User: Which surface of the target does this binder cover? The target is competence protein ComK from Bacillus carboniphilus, possibly a single domain, and the binder is an 84-residue miniprotein.

Target sequence: MRVILDHYDIQSNTFALIPVKHMNYCTKVIEKDRTIFVRKPPLKIIKEACLHGYSTYEGRRSAIMYLTGFRRKVPIPINLQLNLIAFPTLSPTQLDCIWIFSSHVKSLQQLESAKNKNQSILTFINGQELLINESVFVLEKQIQRTAYCKDIISRDTSII

Starting binder: MSEEKRKRLKEAIKKVKKRPPGVRVLIFELPASKFKVLEKTFAKMKLAYLPLSSGIILMFLPNKKQAEEVKKILKKHGIEAEEV

This is the structural model for those sequences.
């Protein structure tokens, strides 16, 4: 029995938003204890979460660009108090872009069976695995960039 | 936001090393009701802003002219912005 929603509220236990090609839904959401399907694409879920926190996705993206100098695949703070910062695996406009919440990533391994080494296995803190068509190098950099965003924003923890 | 928290935030923002020259930074309180009124204006002007805590906004502007323009808009809606 599948859970299918019109709207999804990103939560502290949200691990990933994965685009899917399906007649009835557009996103597979991985949570700590369940899988949810959503009738909206991942970027729209991200944009709505930003609005619920009283700013726009574009406003947040641009602010992070000023803080970090990043220009592509910019990590997006969803809720800093809950340590919810998501990074995209590709340009957010690409249909295959996955959004990953970095605080829930345990490890990355290169898929050794892949001939061109452009595939990784991402393991979440609950042991779930996700195959991603991106190299370990690219994904590790995104995780490091996301940690840098958190560090800059949270440098004086008395404010946040 | 208390004066102590504002002072600490200003000091933290001044330490950001990769900020482009000439960039102006504003701090202000933005209640949800006023965000709903101003959201489209912020989007049309392509403003860069980030919520830090409930109702507190950090906004980045590329130059003095645009920072003064935004301060005027905010003041028209009863919001006093502080420049870092």
């Amino acid at each position: 029995m599948r859970v299918i929603l019109d709207h999804y509220d990103i939560q502290s236990n949200t691990f990933a938003l994965i685009p899917v090609k399906h007649m009835n839904y557009c996103t597979k959401v991985i949570e700590k204890d369940r899988t949810i399907f959503v009738r909206k694409p991942p970027l729209k879920i991200i944009k709505e979460a930003c609005l619920h926190g009283y700013s726009t996705y574009e406003g947040r993206r641009s602010a992070i660009m000023y803080l970090t100098g990043f220009r592509r695949k910019v990590p997006i703070p969803i809720n800093l108090q809950l340590n919810l910062i998501a990074f995209p695996t590709l340009s957010p406009t690409q249909l295959d872009c996955i959004w990953i919440f970095s605080s829930h990533v345990k490890s990355l391994q290169q898929l050794e069976s892949a001939k061109n080494k452009n595939q990784s296995i991402l393991t979440f803190i609950n042991g779930q695995e996700l195959l991603i068509n991106e190299s370990v190098f690219v994904l590790e950099k995104q995780i490091q960039r996301t940690a840098y965003c958190k560090d800059i924003i949270s440098r004086d923890t008395s404010i946040i | 936001m208390s004066e102590e928290k504002r002072k600490r935030l200003k000091e933290a923002i001044k330490k950001v090393k990769k900020r482009p020259p000439g960039v102006r930074v504003l701090i202000f309180e933005l209640p949800a009701s006023k965000f709903k009124v101003l959201e489209k204006t912020f989007a049309k002007m392509k403003l860069a802003y980030l919520p830090l805590s409930s109702g507190i906004i950090l906004m980045f502007l590329p130059n003095k002219k645009q920072a003064e323009e935004v301060k005027k808009i905010l003041k028209k809606h009863g919001i006093e912005a502080e420049e870092v």

Advisor: It covers ComK's stretch from Tyr54 to Leu67, partly loop and partly helix, along with Pro77 and the C-terminal residues Ile153 and Ile159. All structures and outcomes here are model predictions, so experiments might show something different. Each candidate is compared with the reference, the best design up to that point.

User: What happens with K15W and L50Y together?

Advisor: Binder Lys15, in helix 1, has no lasting contact, while Leu50, in strand 2, rests against ComK's Arg60, Pro77 and Ile153. The candidate is a far poorer predicted binder, with no reliable placement on the target. Tyrosine may be too bulky for the leucine's site, though the tryptophan could also be responsible.

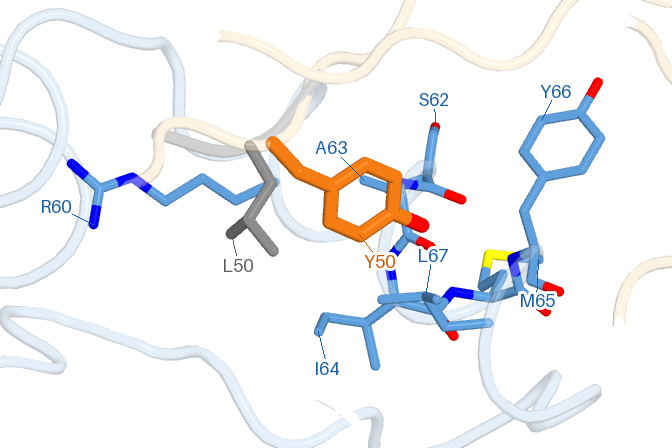
L50Y overlaid on the reference pose near ComK's Arg60, Ala63 and Ile64, with the old side chain gray, the new one orange and target residues blue. Each close-up shows one of several predicted models, with close polar atoms joined by dashes; the text follows the consensus of the predictions, so the two can differ.

User: How about E39L with A48Y?

Advisor: Binder Glu39, in helix 2, only grazes ComK's Leu51, and Ala48, in strand 2, sits against its Ser62 and Tyr66. The modelled interaction gets much weaker, and no trustworthy pose emerges. A large ring replacing a methyl group could crowd the target helix, but the two mutations cannot be separated.

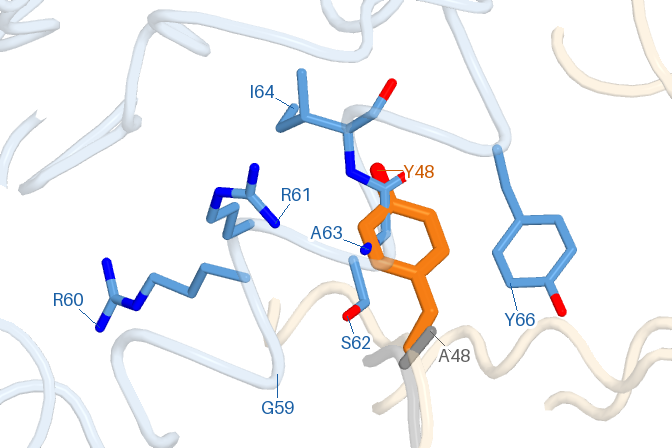
A48Y overlaid on the reference pose beside ComK's Ser62, Ala63 and Tyr66.

User: What does K5Y do?

Advisor: Lys5, in the binder's helix 1, just brushes ComK's Ile159. Predicted binding stays about the same. The tyrosine lies against target Arg155 and Asp156, and the binder shifts, gaining contacts with ComK's Ile152 and Tyr66 while losing some with its Ser55, Thr56 and Gly59. The gains and losses may cancel.

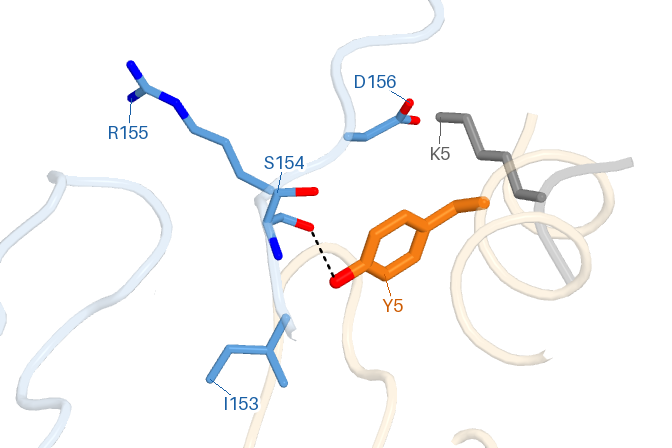
K5Y near ComK's Arg155 and Asp156, with the reference overlaid on the candidate's pose.

User: And A32D plus Y49L?

Advisor: Binder Ala32, in helix 2, touches ComK's Tyr54. Tyr49, in strand 2, lies against target Ser55 and Gly59, hydrogen-bonds to the Thr56 backbone, and makes backbone-to-backbone hydrogen bonds with Gly59 and Arg60. This pair makes a much poorer predicted binder, without a dependable pose. Either a charge beside the target's ring or the loss of the binder's tyrosine could explain it.

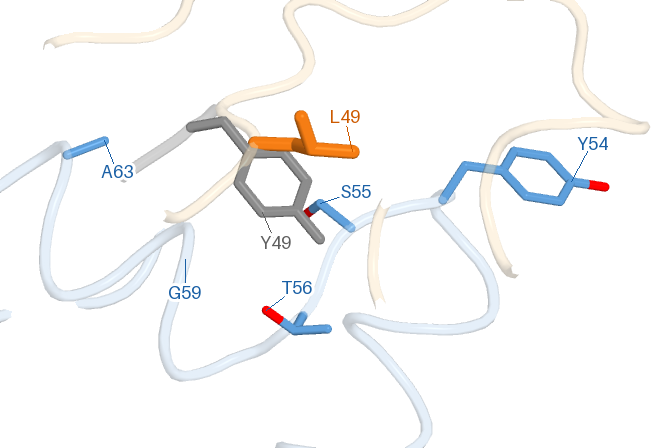
Y49L overlaid on the reference pose near ComK's Ser55, Thr56 and Gly59.

User: What about A48P alone?

Advisor: This replaces the binder alanine against ComK's Ser62 and Tyr66. The modelled interaction weakens sharply, and the binder has no convincing placement. Proline lacks a backbone NH and restricts the chain, so it may distort the strand beside binder Tyr49. Both replacements at 48 are consistent with a tight site suited to alanine.

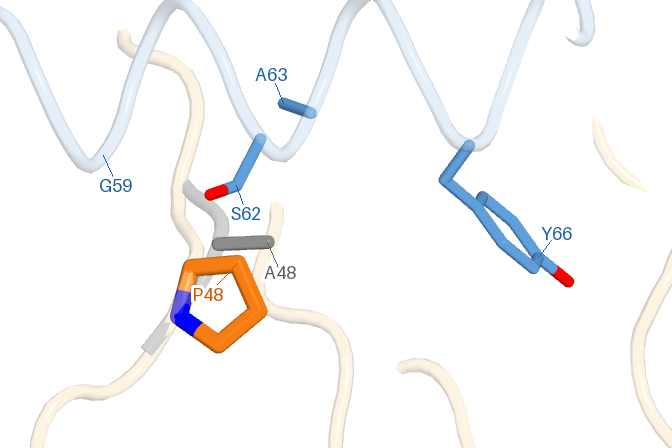
A48P beside ComK's Gly59, Ser62, Ala63 and Tyr66.

User: How does E11K with K18Q fare?

Advisor: Both are in the binder's helix 1. Glu11 has no persistent contact, and Lys18 skims ComK's Tyr66, Leu67, Thr68 and Tyr148. The modelled interaction gets stronger, and this candidate becomes the reference. Neither new residue touches the target consistently, but the pose shifts, bringing binder Ile27 against target Ile159 and binder Glu39 against target Thr56. The effect seems indirect, and neither mutation can be credited alone.

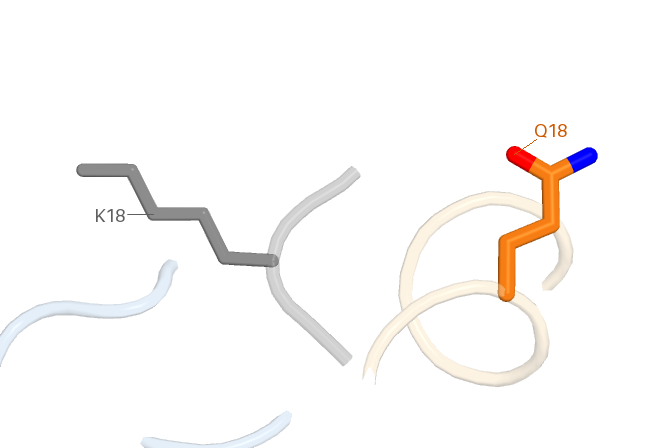
K18Q, with the earlier binder overlaid on the new pose and no target residue near enough to draw.

User: What comes of Y49N?

Advisor: Binder Tyr49 has its contacts with ComK's Ser55, Thr56, Gly59 and Arg60. Changing it gives a far poorer predicted binder. Asparagine keeps only the backbone hydrogen bond to Gly59. The pose moves, and binder Ile27, Glu39 and Leu50 lose their contacts with target Ile159, Thr56 and Arg60, respectively. The long aromatic side chain probably seats this strand in a way that neither asparagine nor the earlier leucine can.

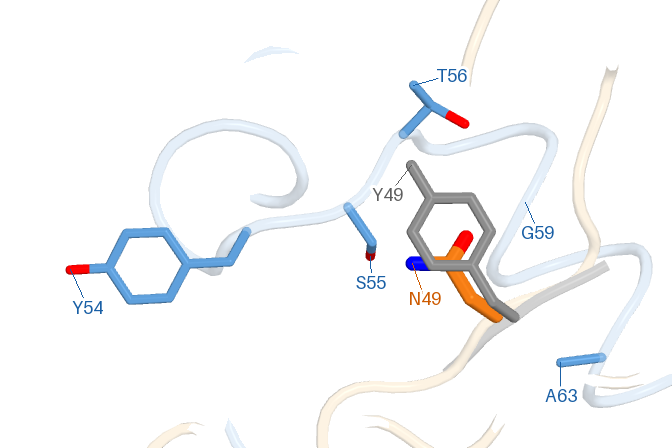
Y49N near ComK's Tyr54, Ser55, Thr56 and Gly59.

User: And I27V?

Advisor: Ile27, in the binder's strand 1, leans on ComK's Ile159. With valine, the modelled interaction is weaker. The shorter side chain has no stable contact, although binder Leu52 meets target Thr157 in the shifted pose. Isoleucine's extra carbon likely provides the reach for a hydrophobic contact with the target's tail.

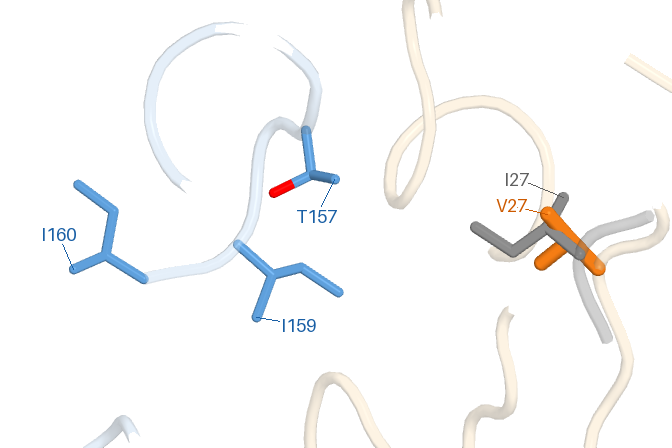
I27V near ComK's Thr157, Ile159 and Ile160.

User: What is the effect of P62L?

Advisor: Pro62, in a binder loop, is only lightly in touch with ComK's Tyr66. Predicted binding becomes much weaker. Leucine does settle against that ring, but the binder moves: its Ile27 leaves target Ile159, and its Leu50 loses target Pro77 while gaining Ala63. Proline may hold the loop in a shape that suits the wider interface.

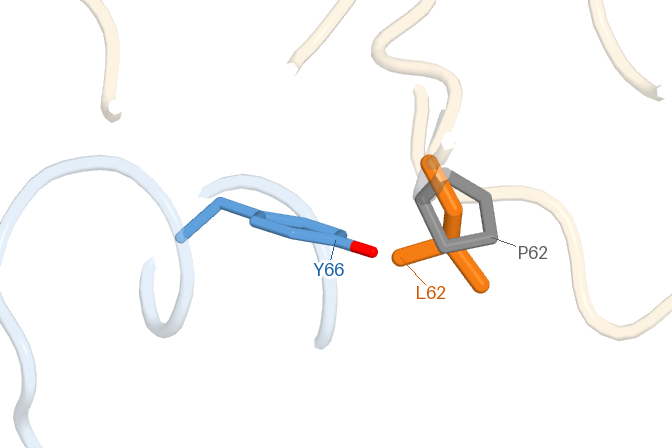
P62L beside ComK's Tyr66.

User: What about P20Y?

Advisor: Pro20, in the loop after the binder's helix 1, makes no regular contact. The candidate is a better predicted binder and becomes the reference, retaining E11K and K18Q. Tyr20 lies against ComK's Tyr66 and hydrogen-bonds to its Arg71. Binder Arg19 also gains a hydrogen bond to the target's Tyr66 backbone and contact with its Gly69, while binder Leu58 meets target Leu67. Tyrosine probably suits this edge because it offers both a ring and a polar tip.

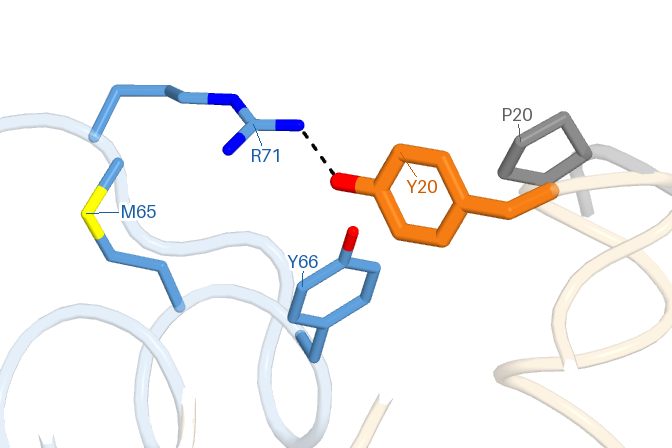
P20Y near ComK's Met65, Tyr66 and Arg71.

User: How does L50I compare?

Advisor: In the reference, binder Leu50 contacts ComK's Arg60, Ala63, Pro77 and Ile153. The modelled interaction is essentially unchanged, so leucine stays. Isoleucine trades target Ile153 for Ile64 and keeps the other contacts. The site appears to accept either aliphatic shape at this size.

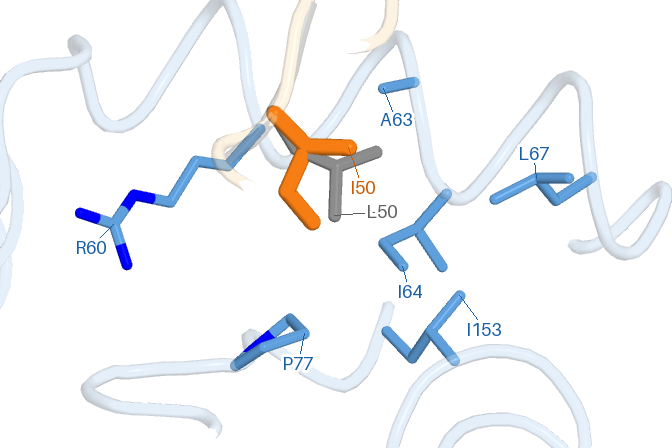
L50I among ComK's Arg60, Ala63, Ile64, Pro77 and Ile153.

User: And S2F with L9N?

Advisor: In the binder's helix 1, Ser2 has no sustained contact and Leu9 touches ComK's Ile159. The candidate is about as good a predicted binder and is not carried forward. Phe2 finds no partner, and Asn9 merely grazes target Asp156 and Thr157. Binder Arg8 loses its salt bridge to target Asp151, and binder Ala12 leaves target Ile152, while binder Arg19 gains a hydrogen bond to the target's Leu67 backbone. The lost contacts may contribute little, or be offset.

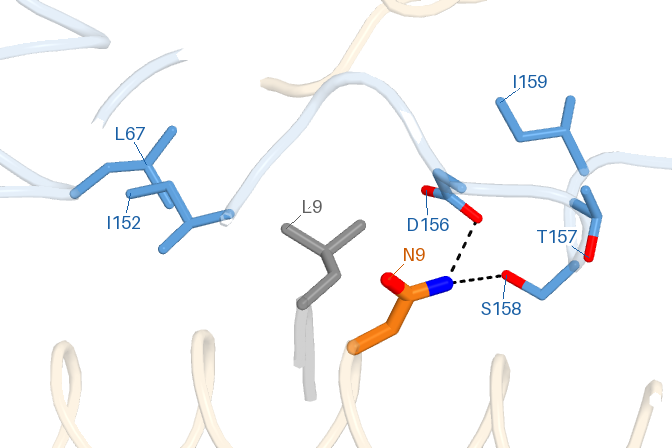
L9N near ComK's Asp156, Thr157 and Ile159.

User: What does K5S change?

Advisor: Binder Lys5 now rests on ComK's Ser154. Predicted binding holds roughly level, and the reference stands. Serine only skims target Ile152, Ser154 and Thr157. The salt bridge from binder Arg8 to target Asp151 disappears, as does the contact of binder Arg19 with target Gly69. Given the tyrosine result too, position 5 looks permissive.

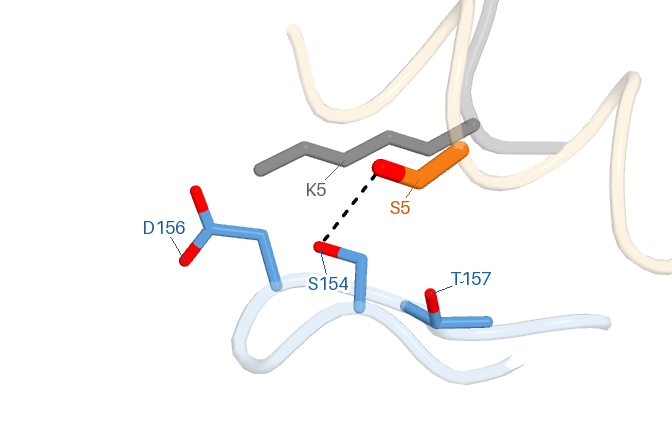
K5S near ComK's Ser154, Asp156 and Thr157.

User: How about S2K?

Advisor: Binder Ser2 has no steady partner on ComK. There is no real change in the modelled interaction, so serine stays. Lysine finds no lasting contact either, suggesting that this position lies outside the interface.

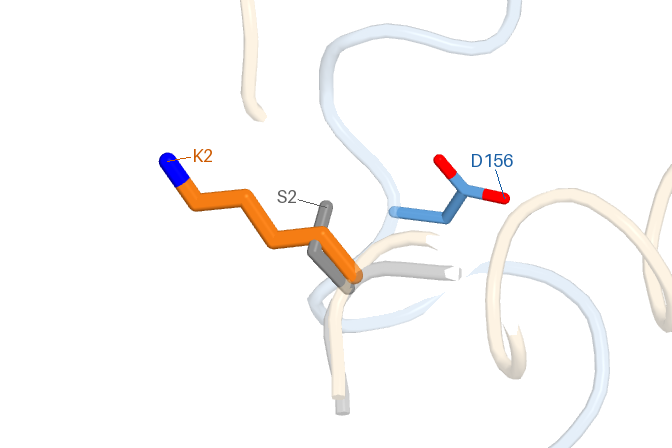
S2K near ComK's Asp156.

User: And F35H?

Advisor: Phe35, in the binder's helix 2, lies against ComK's Leu51, Tyr54 and Ser55. The result is a poorer predicted binder. Histidine keeps only Tyr54, and binder Ala32 loses its contact with that residue. A smaller, more polar ring probably covers this partly hydrophobic patch less well.

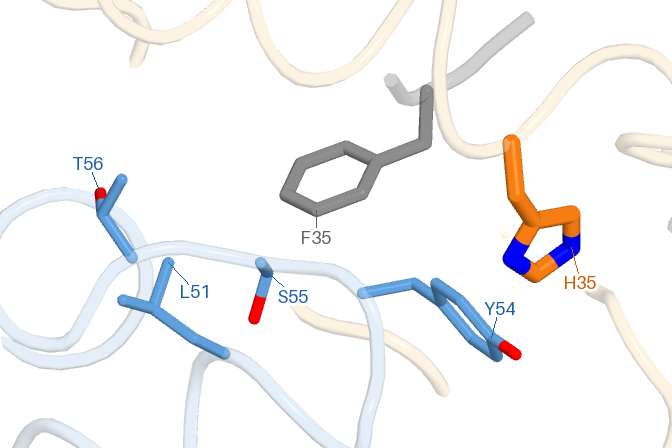
F35H near ComK's Leu51, Tyr54, Ser55 and Thr56.

User: Which design is best overall?

Advisor: The reference carrying E11K, K18Q and P20Y. It is a far better predicted binder than the start, with a confidently modelled interface.

Final binder: MSEEKRKRLKKAIKKVKQRYPGVRVLIFELPASKFKVLEKTFAKMKLAYLPLSSGIILMFLPNKKQAEEVKKILKKHGIEAEEV

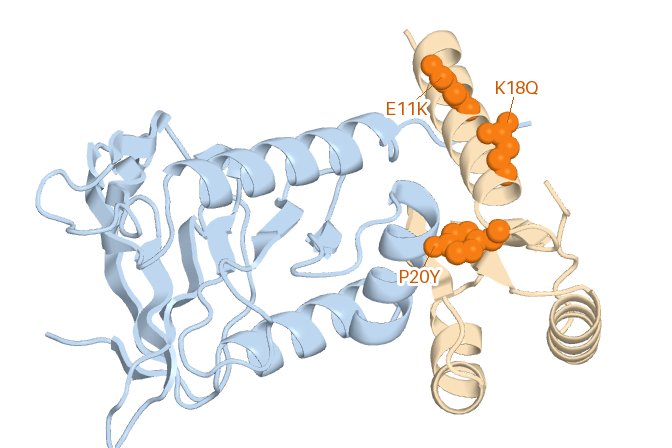
The final complex, with ComK pale blue, the binder pale orange and the side chains that differ from the start as orange spheres.

User: What does this target want from a binder?

Advisor: The predictions favor an intact strand 2 against ComK's Ser55 to Tyr66 stretch, with small alanine at binder position 48, tyrosine at 49, and leucine or isoleucine at 50. Around it, they favor Phe35 on the target's Leu51 and Tyr54 patch, Ile27 reaching target Ile159, and Tyr20 meeting target Tyr66 and Arg71. Binder Lys11 and Gln18 are favored as a pair, apparently indirectly, while positions 2 and 5 tolerate varied side chains.

The predictions argue against proline at 48, shortening the side chains at 27 or 49, histidine at 35, and leucine in place of Pro62. Bulky rings at 48 or 50 and a charge at 32 are also suspect, though each appears only alongside another mutation.